# Reading a minibinder interface on Death-on-curing protein

The target is Death-on-curing protein from *Bifidobacterium dolichotidis*: MIRVNYEEVLHIHDELIRRFGGSFGLRSESSLRAAVDQPYLSFEGKDLYPSIIDKAACLGFGIIQSHAFVDGNKRTGGMCAMMLLSINGISFSPDDQEWRDVLLLVASNKMNRDEFNKWLHAAVE

The starting binder has 64 residues: RKVSESTKIFVSLFIEVFELIKSGKYDEAIRIIEKALKENPDRLNPQQRAYFRLLLVEIKEKKS

Folding the sequences together gives this model.
Amino acid sequence: MIRVNYEEVLHIHDELIRRFGGSFGLRSESSLRAAVDQPYLSFEGKDLYPSIIDKAACLGFGIIQSHAFVDGNKRTGGMCAMMLLSINGISFSPDDQEWRDVLLLVASNKMNRDEFNKWLHAAVE
Amino acid sequence: RKVSESTKIFVSLFIEVFELIKSGKYDEAIRIIEKALKENPDRLNPQQRAYFRLLLVEIKEKKS
């Protein structure tokens, strides 16, 4: 499978800020690295996030909840999740308003990690 | 912090195409993807090219 790595996430964030506005800035490199690495963790020989969809949900949720950027955490997390699905051949064409609403629920702590994972599985299918 | 040239190109195209599709600007999205695939085919990796080829089919079907 093809990953979205730390440097690529930084580039995606830069592009989003440049195109759509907001403030540049990374408050916590360590928090972002943790969020970017988490999808690929294993425990006792088992992937914590086995499928590509599980990994994409983990990546998006983790980046949003990391608050690692000064601005654009929601947008960056959403775009990175979409890109991870896309480069691994998983089609994802959500209703735009629903997608924005879901990302806002994650960012405002109204949708937890499991709920976002379940939503993303349903949206891809 | 270096990102490969193919990744920079892909990210830029992905974001632009996503916004165009969201806005219903299918003809412009098609033109951008076709230009990228035709003019500089080696600047995207095989997976990135495969994604855009499939996306072209989907966009053209939605456009009609």

The site is mostly helical. The target presents a hydrophobic patch, including Ile12, Leu16, Phe20, Met79, Met82, Met83 and Ile87, alongside polar and charged residues. The binder lays helix 1 across this patch, with further contacts from helix 3.

All structures and effects on binding here are computed estimates, untested by experiment. Each trial edits the working design, meaning the best binder so far.

## Polar contacts around the patch

Trial 1 changes glutamate 16 to methionine. The glutamate only grazes target Arg19. Predicted binding after this edit is worse than that of the working design. Methionine also just grazes Arg19, while binder Ser12 loses its backbone hydrogen bond to that arginine and binder Val11 loses target Met83. Removing a negative charge near Arg19 may unsettle these neighbors.

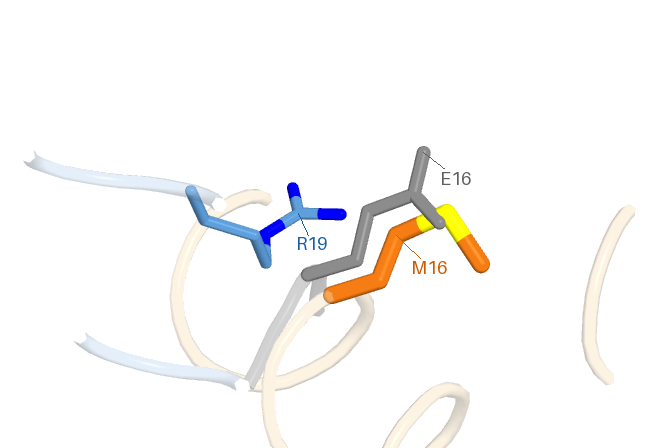
Glutamate 16 to methionine beside target Arg19, with the old side chain gray, the new one orange and target residues blue. Here and below, any dashes link polar atoms that lie close in one sampled model; the description keeps to bonds found in a majority of the models.

Trial 2 changes lysine 22 to arginine. The lysine rests against target Asp96, near the like charge of target Arg100. For this variant, the predicted strength of binding shrinks. Arginine has the same neighbors, so the contacts leave the loss unexplained.

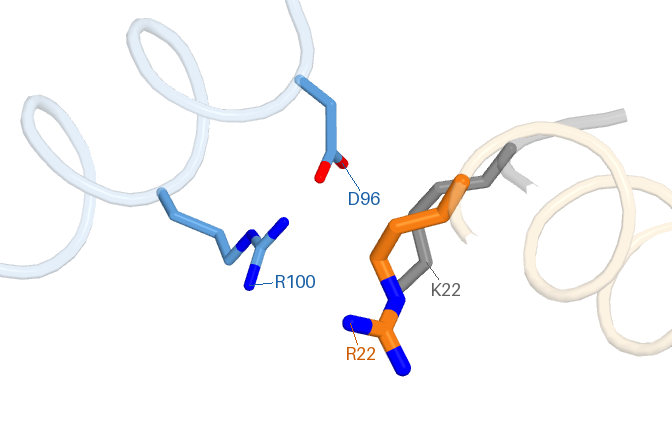
Lysine 22 to arginine, with target Asp96 and Arg100.

Trial 3 changes glutamate 58 to glutamine, where helix 3 brushes target Ser91. The thing to know is that this edit weakens the modeled interaction. Glutamine makes the same faint contact, so the missing charge may be responsible.

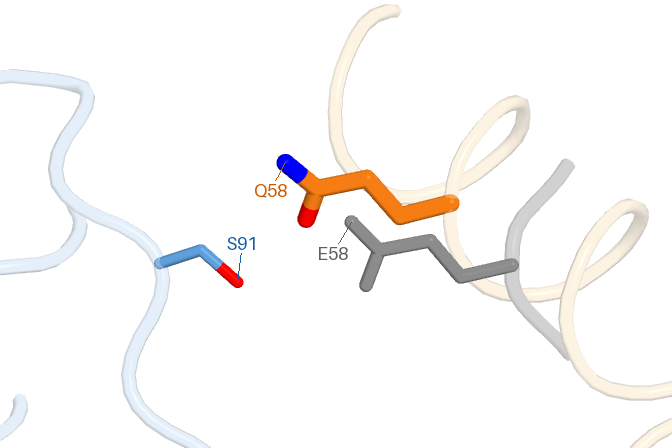
Glutamate 58 to glutamine, with target Ser91.

## The hydrophobic patch and helix 3

Trial 4 changes phenylalanine 18 to leucine. The ring, on helix 1, lies against target Met79 and Met82. Predicted affinity improves, and Leu18 enters the working design. Leucine keeps both contacts, while binder Ile15 gains target Glu15 and Arg19. A smaller side chain may let the helix settle more comfortably.

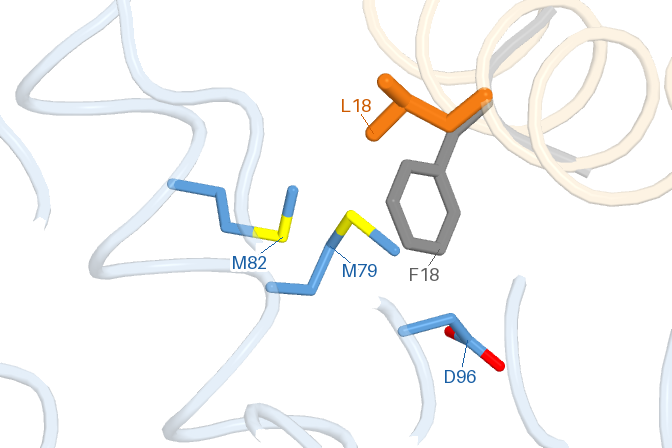
Phenylalanine 18 to leucine, with target Met79, Met82 and Asp96.

Trial 5 changes tyrosine 51 to methionine on helix 3, where the ring meets target Ser86. Against the working design, the computed outcome is a large loss. Methionine touches target Ser86 and Ile87, and binder Lys62 gains a hydrogen bond to target Ser93. These additions apparently cannot replace a broad, rigid ring.

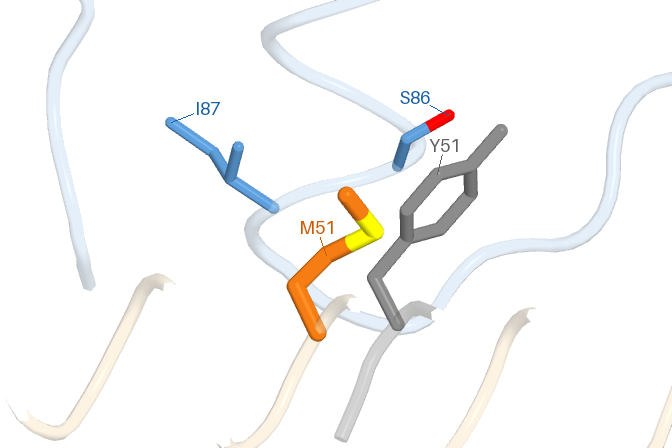
Tyrosine 51 to methionine, with target Ser86 and Ile87.

Trial 6 changes leucine 18 to aspartate, at the contact with target Met79 and Met82. Predicted binding is about on par with the working design, which keeps leucine. Aspartate scarcely reaches either methionine, but binder Ile15 picks up target Met83, perhaps compensating.

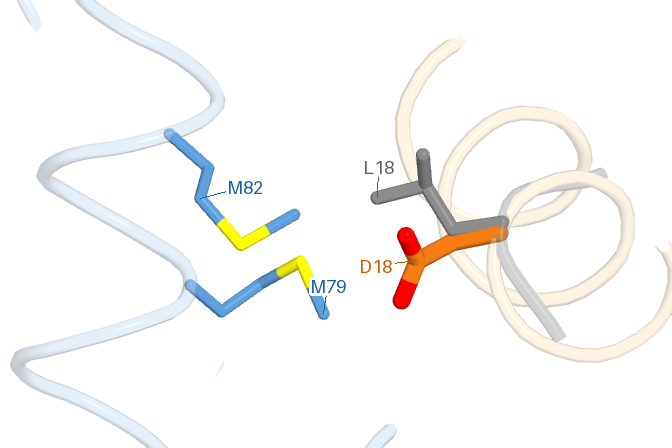
Leucine 18 to aspartate, with target Met79 and Met82.

Trial 7 changes isoleucine 15 to valine. This helix 1 residue contacts target Glu15, Leu16, Arg19, Phe20 and Met79. The expected strength of binding shrinks sharply. Valine, one carbon smaller, loses Leu16 and Phe20. That hydrophobic packing probably matters more than the salt bridge that appears between binder Glu16 and target Arg19.

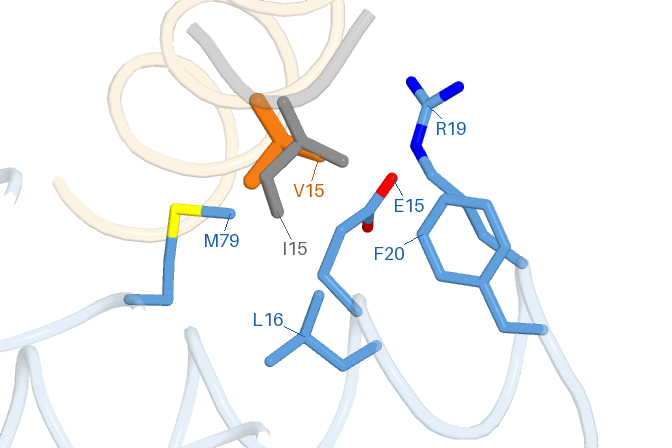
Isoleucine 15 to valine, with target Glu15, Leu16, Arg19, Phe20 and Met79.

Trial 8 repeats glutamate 58 to glutamine, but the glutamate now forms a hydrogen bond with target Ser91. The edit greatly weakens the predicted interaction. Glutamine merely skims target Gly89, Ile90 and Ser91. A carboxylate is a strong hydrogen bond acceptor, and having that bond to lose may explain the steeper cost this time.

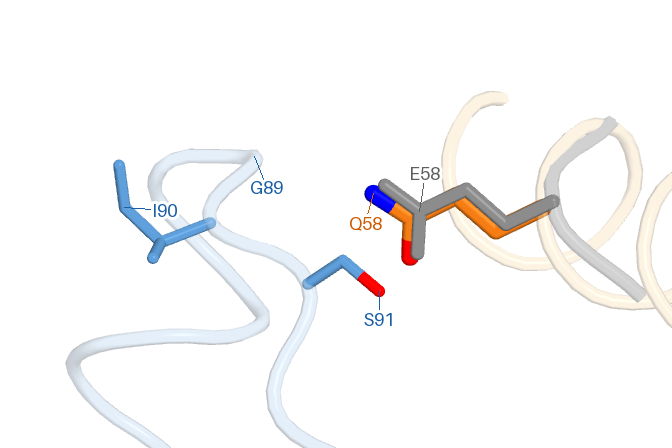
Glutamate 58 to glutamine near target Gly89, Ile90 and Ser91, with the old binder overlaid on the new pose.

## Along helix 1 and its leading loop

Trial 9 changes valine 11 to alanine. The valine sits among target His11, Ile12, Glu15 and Met83. Computed affinity worsens greatly. The variant cannot be placed reliably on the target, so its contacts are uncertain. Alanine may be too small to fill the space valine occupies.

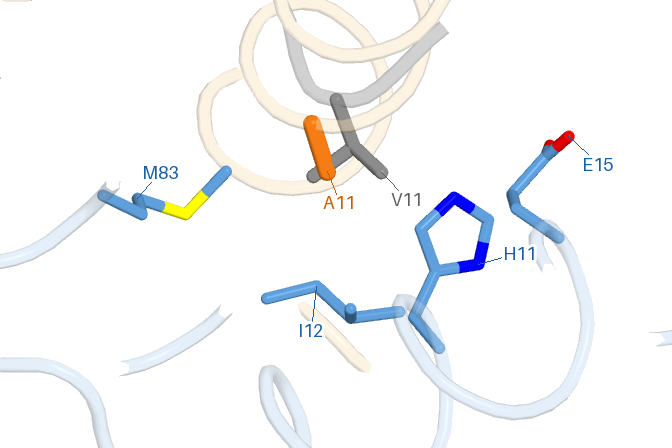
Valine 11 to alanine, with target His11, Ile12, Glu15 and Met83.

Trial 10 repeats lysine 22 to arginine, now alongside binder Leu18. The lysine still lies against target Asp96 and near Arg100. Relative to the working design, the predicted outcome is a loss. Arginine keeps Asp96 and avoids the close approach to Arg100, but binder Ile15 loses target Arg19. The bulkier group may shift the helix.

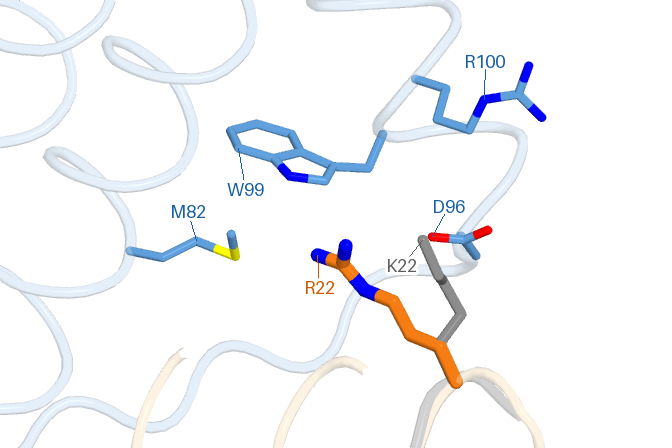
Lysine 22 to arginine, with target Met82, Asp96, Trp99 and Arg100.

Trial 11 changes valine 3 to leucine in the leading loop, where valine touches target Glu7 and Glu8. Modeled binding is far worse than that of the working design. Leucine trades Glu8 for target His11, and binder Val11 loses target Glu15. The longer side chain may disturb packing nearby.

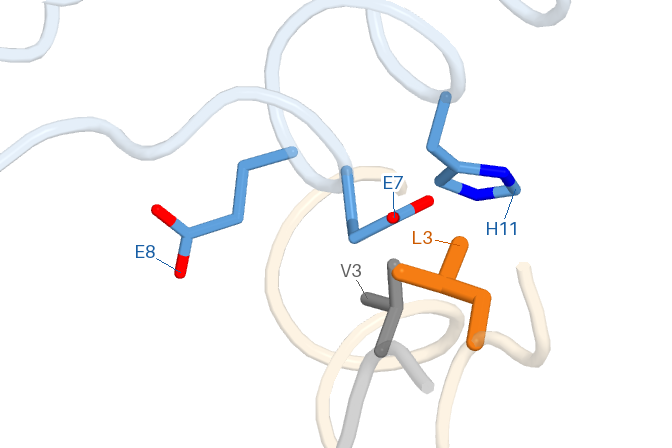
Valine 3 to leucine, with target Glu7, Glu8 and His11.

Trial 12 changes lysine 8 to alanine, where helix 1 leans on target His11. For this variant, predicted binding strength falls. Alanine hardly reaches the histidine, and binder Val11, Phe14 and Ile15 lose target Met83, Met82 and Phe20, respectively. Lysine's long carbon chain may help seat the whole helix.

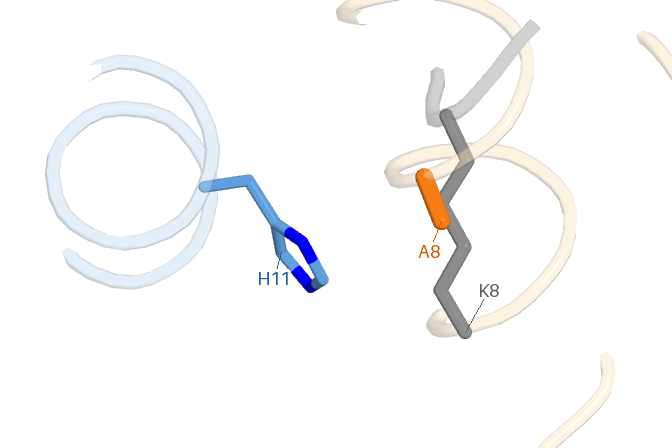
Lysine 8 to alanine, with target His11.

Trial 13 changes leucine 18 to methionine, opposite target Met79 and Met82. This edit weakens the computed interaction. Methionine retains only Met82, and binder Val11 loses target Met83, although binder Lys62 gains a hydrogen bond to target Ser93. Since leucine and aspartate fare alike while phenylalanine and methionine trail leucine, compact shape seems more important here than hydrophobicity.

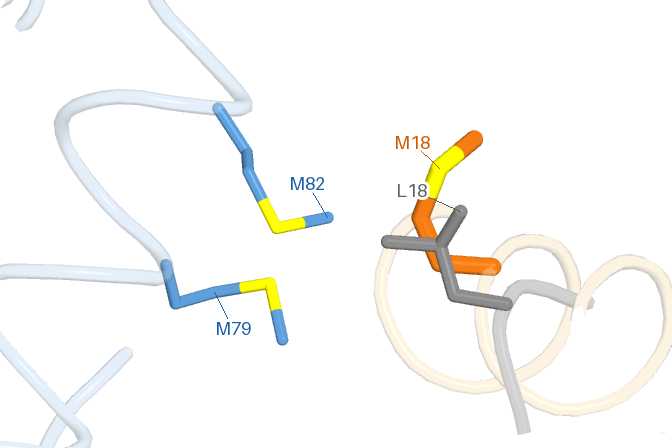
Leucine 18 to methionine, with target Met79 and Met82.

Trial 14 changes lysine 22 to glutamate, reversing the charge beside target Asp96 and Arg100. Predicted affinity worsens. Glutamate forms a salt bridge with Arg100 but stays against the negative Asp96, and binder Ile15 loses target Glu15. Between opposite charges, attracting one probably means repelling the other.

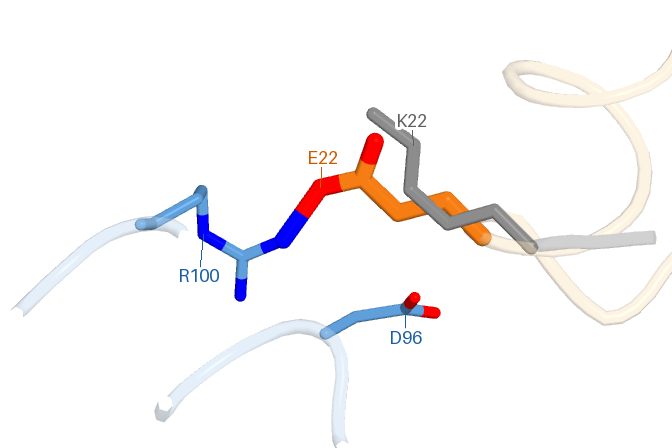
Lysine 22 to glutamate, with target Asp96 and Arg100.

## Helix 3 and the center of the interface

Trial 15 changes valine 57 to proline, at a helix 3 position without lasting target contact. Against the working design, the predicted outcome is a gain, and Pro57 is carried forward. Proline makes no lasting contact either, so the contacts do not explain the result. Because proline often bends helices, an indirect effect on shape is possible.

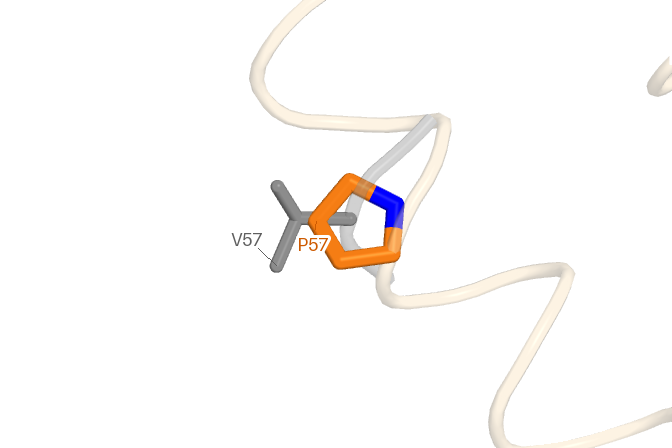
Valine 57 to proline, with no target residue near enough to draw.

Trial 16 changes tyrosine 51 to arginine, replacing the ring against target Ser86. Expected binding is far worse than that of the working design. Arginine finds no consistent target partner, and binder Val11 loses target Glu15. As with methionine, a flexible chain seems a poor substitute for the ring.

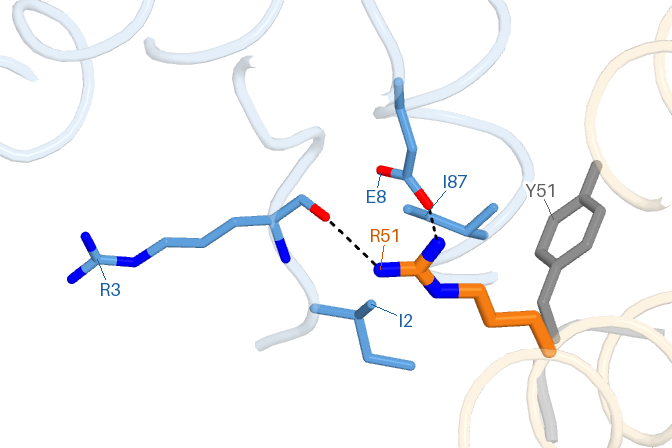
Tyrosine 51 to arginine, with target Ile2, Arg3, Glu8 and Ile87 and the old binder overlaid on the new pose.

Trial 17 changes valine 11 to phenylalanine, amid target His11, Ile12, Glu15 and Met83. The modeled strength of binding drops steeply. The ring exchanges target Glu15 for Glu8, while binder Ser12 gains a hydrogen bond to Glu15. Together with the alanine result, this suggests a space closely fitted to valine.

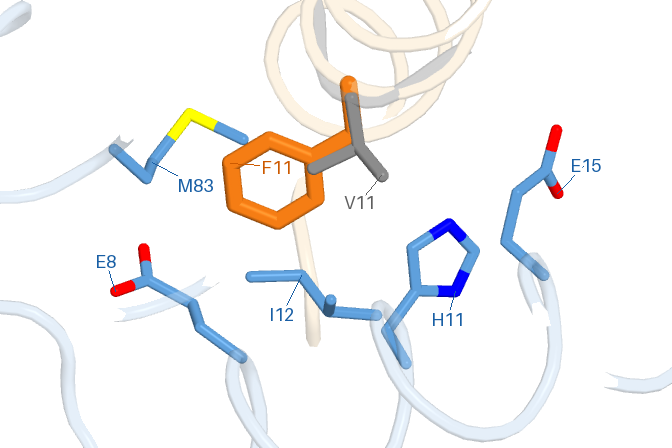
Valine 11 to phenylalanine, with target Glu8, His11, Ile12, Glu15 and Met83.

## The whole interface

The best design carries phenylalanine 18 to leucine and valine 57 to proline, and is predicted to bind far better than the start, with a confidently modeled interface.

Its sequence is: RKVSESTKIFVSLFIEVLELIKSGKYDEAIRIIEKALKENPDRLNPQQRAYFRLLLPEIKEKKS

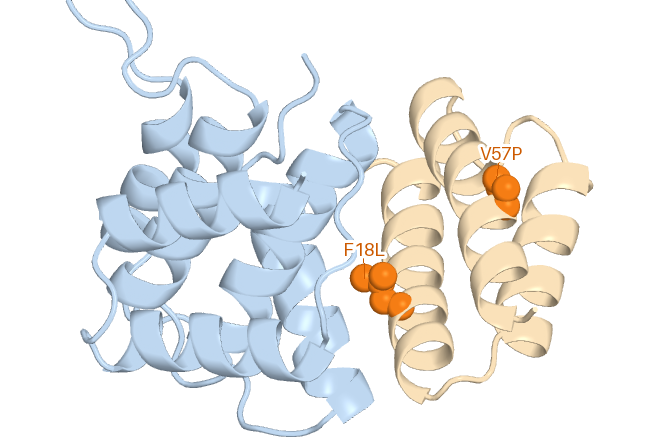
The final complex, with the target pale blue, the binder pale orange and the changed side chains as orange spheres.

The predictions favor a helix with closely sized hydrophobic side chains over the target's patch: valine at binder position 11, isoleucine at 15 to reach target Leu16 and Phe20, and a compact residue such as leucine at 18. Binder Phe10 and Phe14 also cover the patch, and Ser12 hydrogen bonds to target Arg19, though no trial tests these three.

Around this center, the predictions favor the binder's small Val3, long Lys8 and aromatic Tyr51, with Glu58 bonding to target Ser91 and Lys22 forming a salt bridge to target Asp96 in the final model. They also favor proline at binder position 57, for unclear reasons. They argue against trimming positions 8, 11 or 15, enlarging 3 or 11, and giving up established packing for an extra salt bridge or hydrogen bond.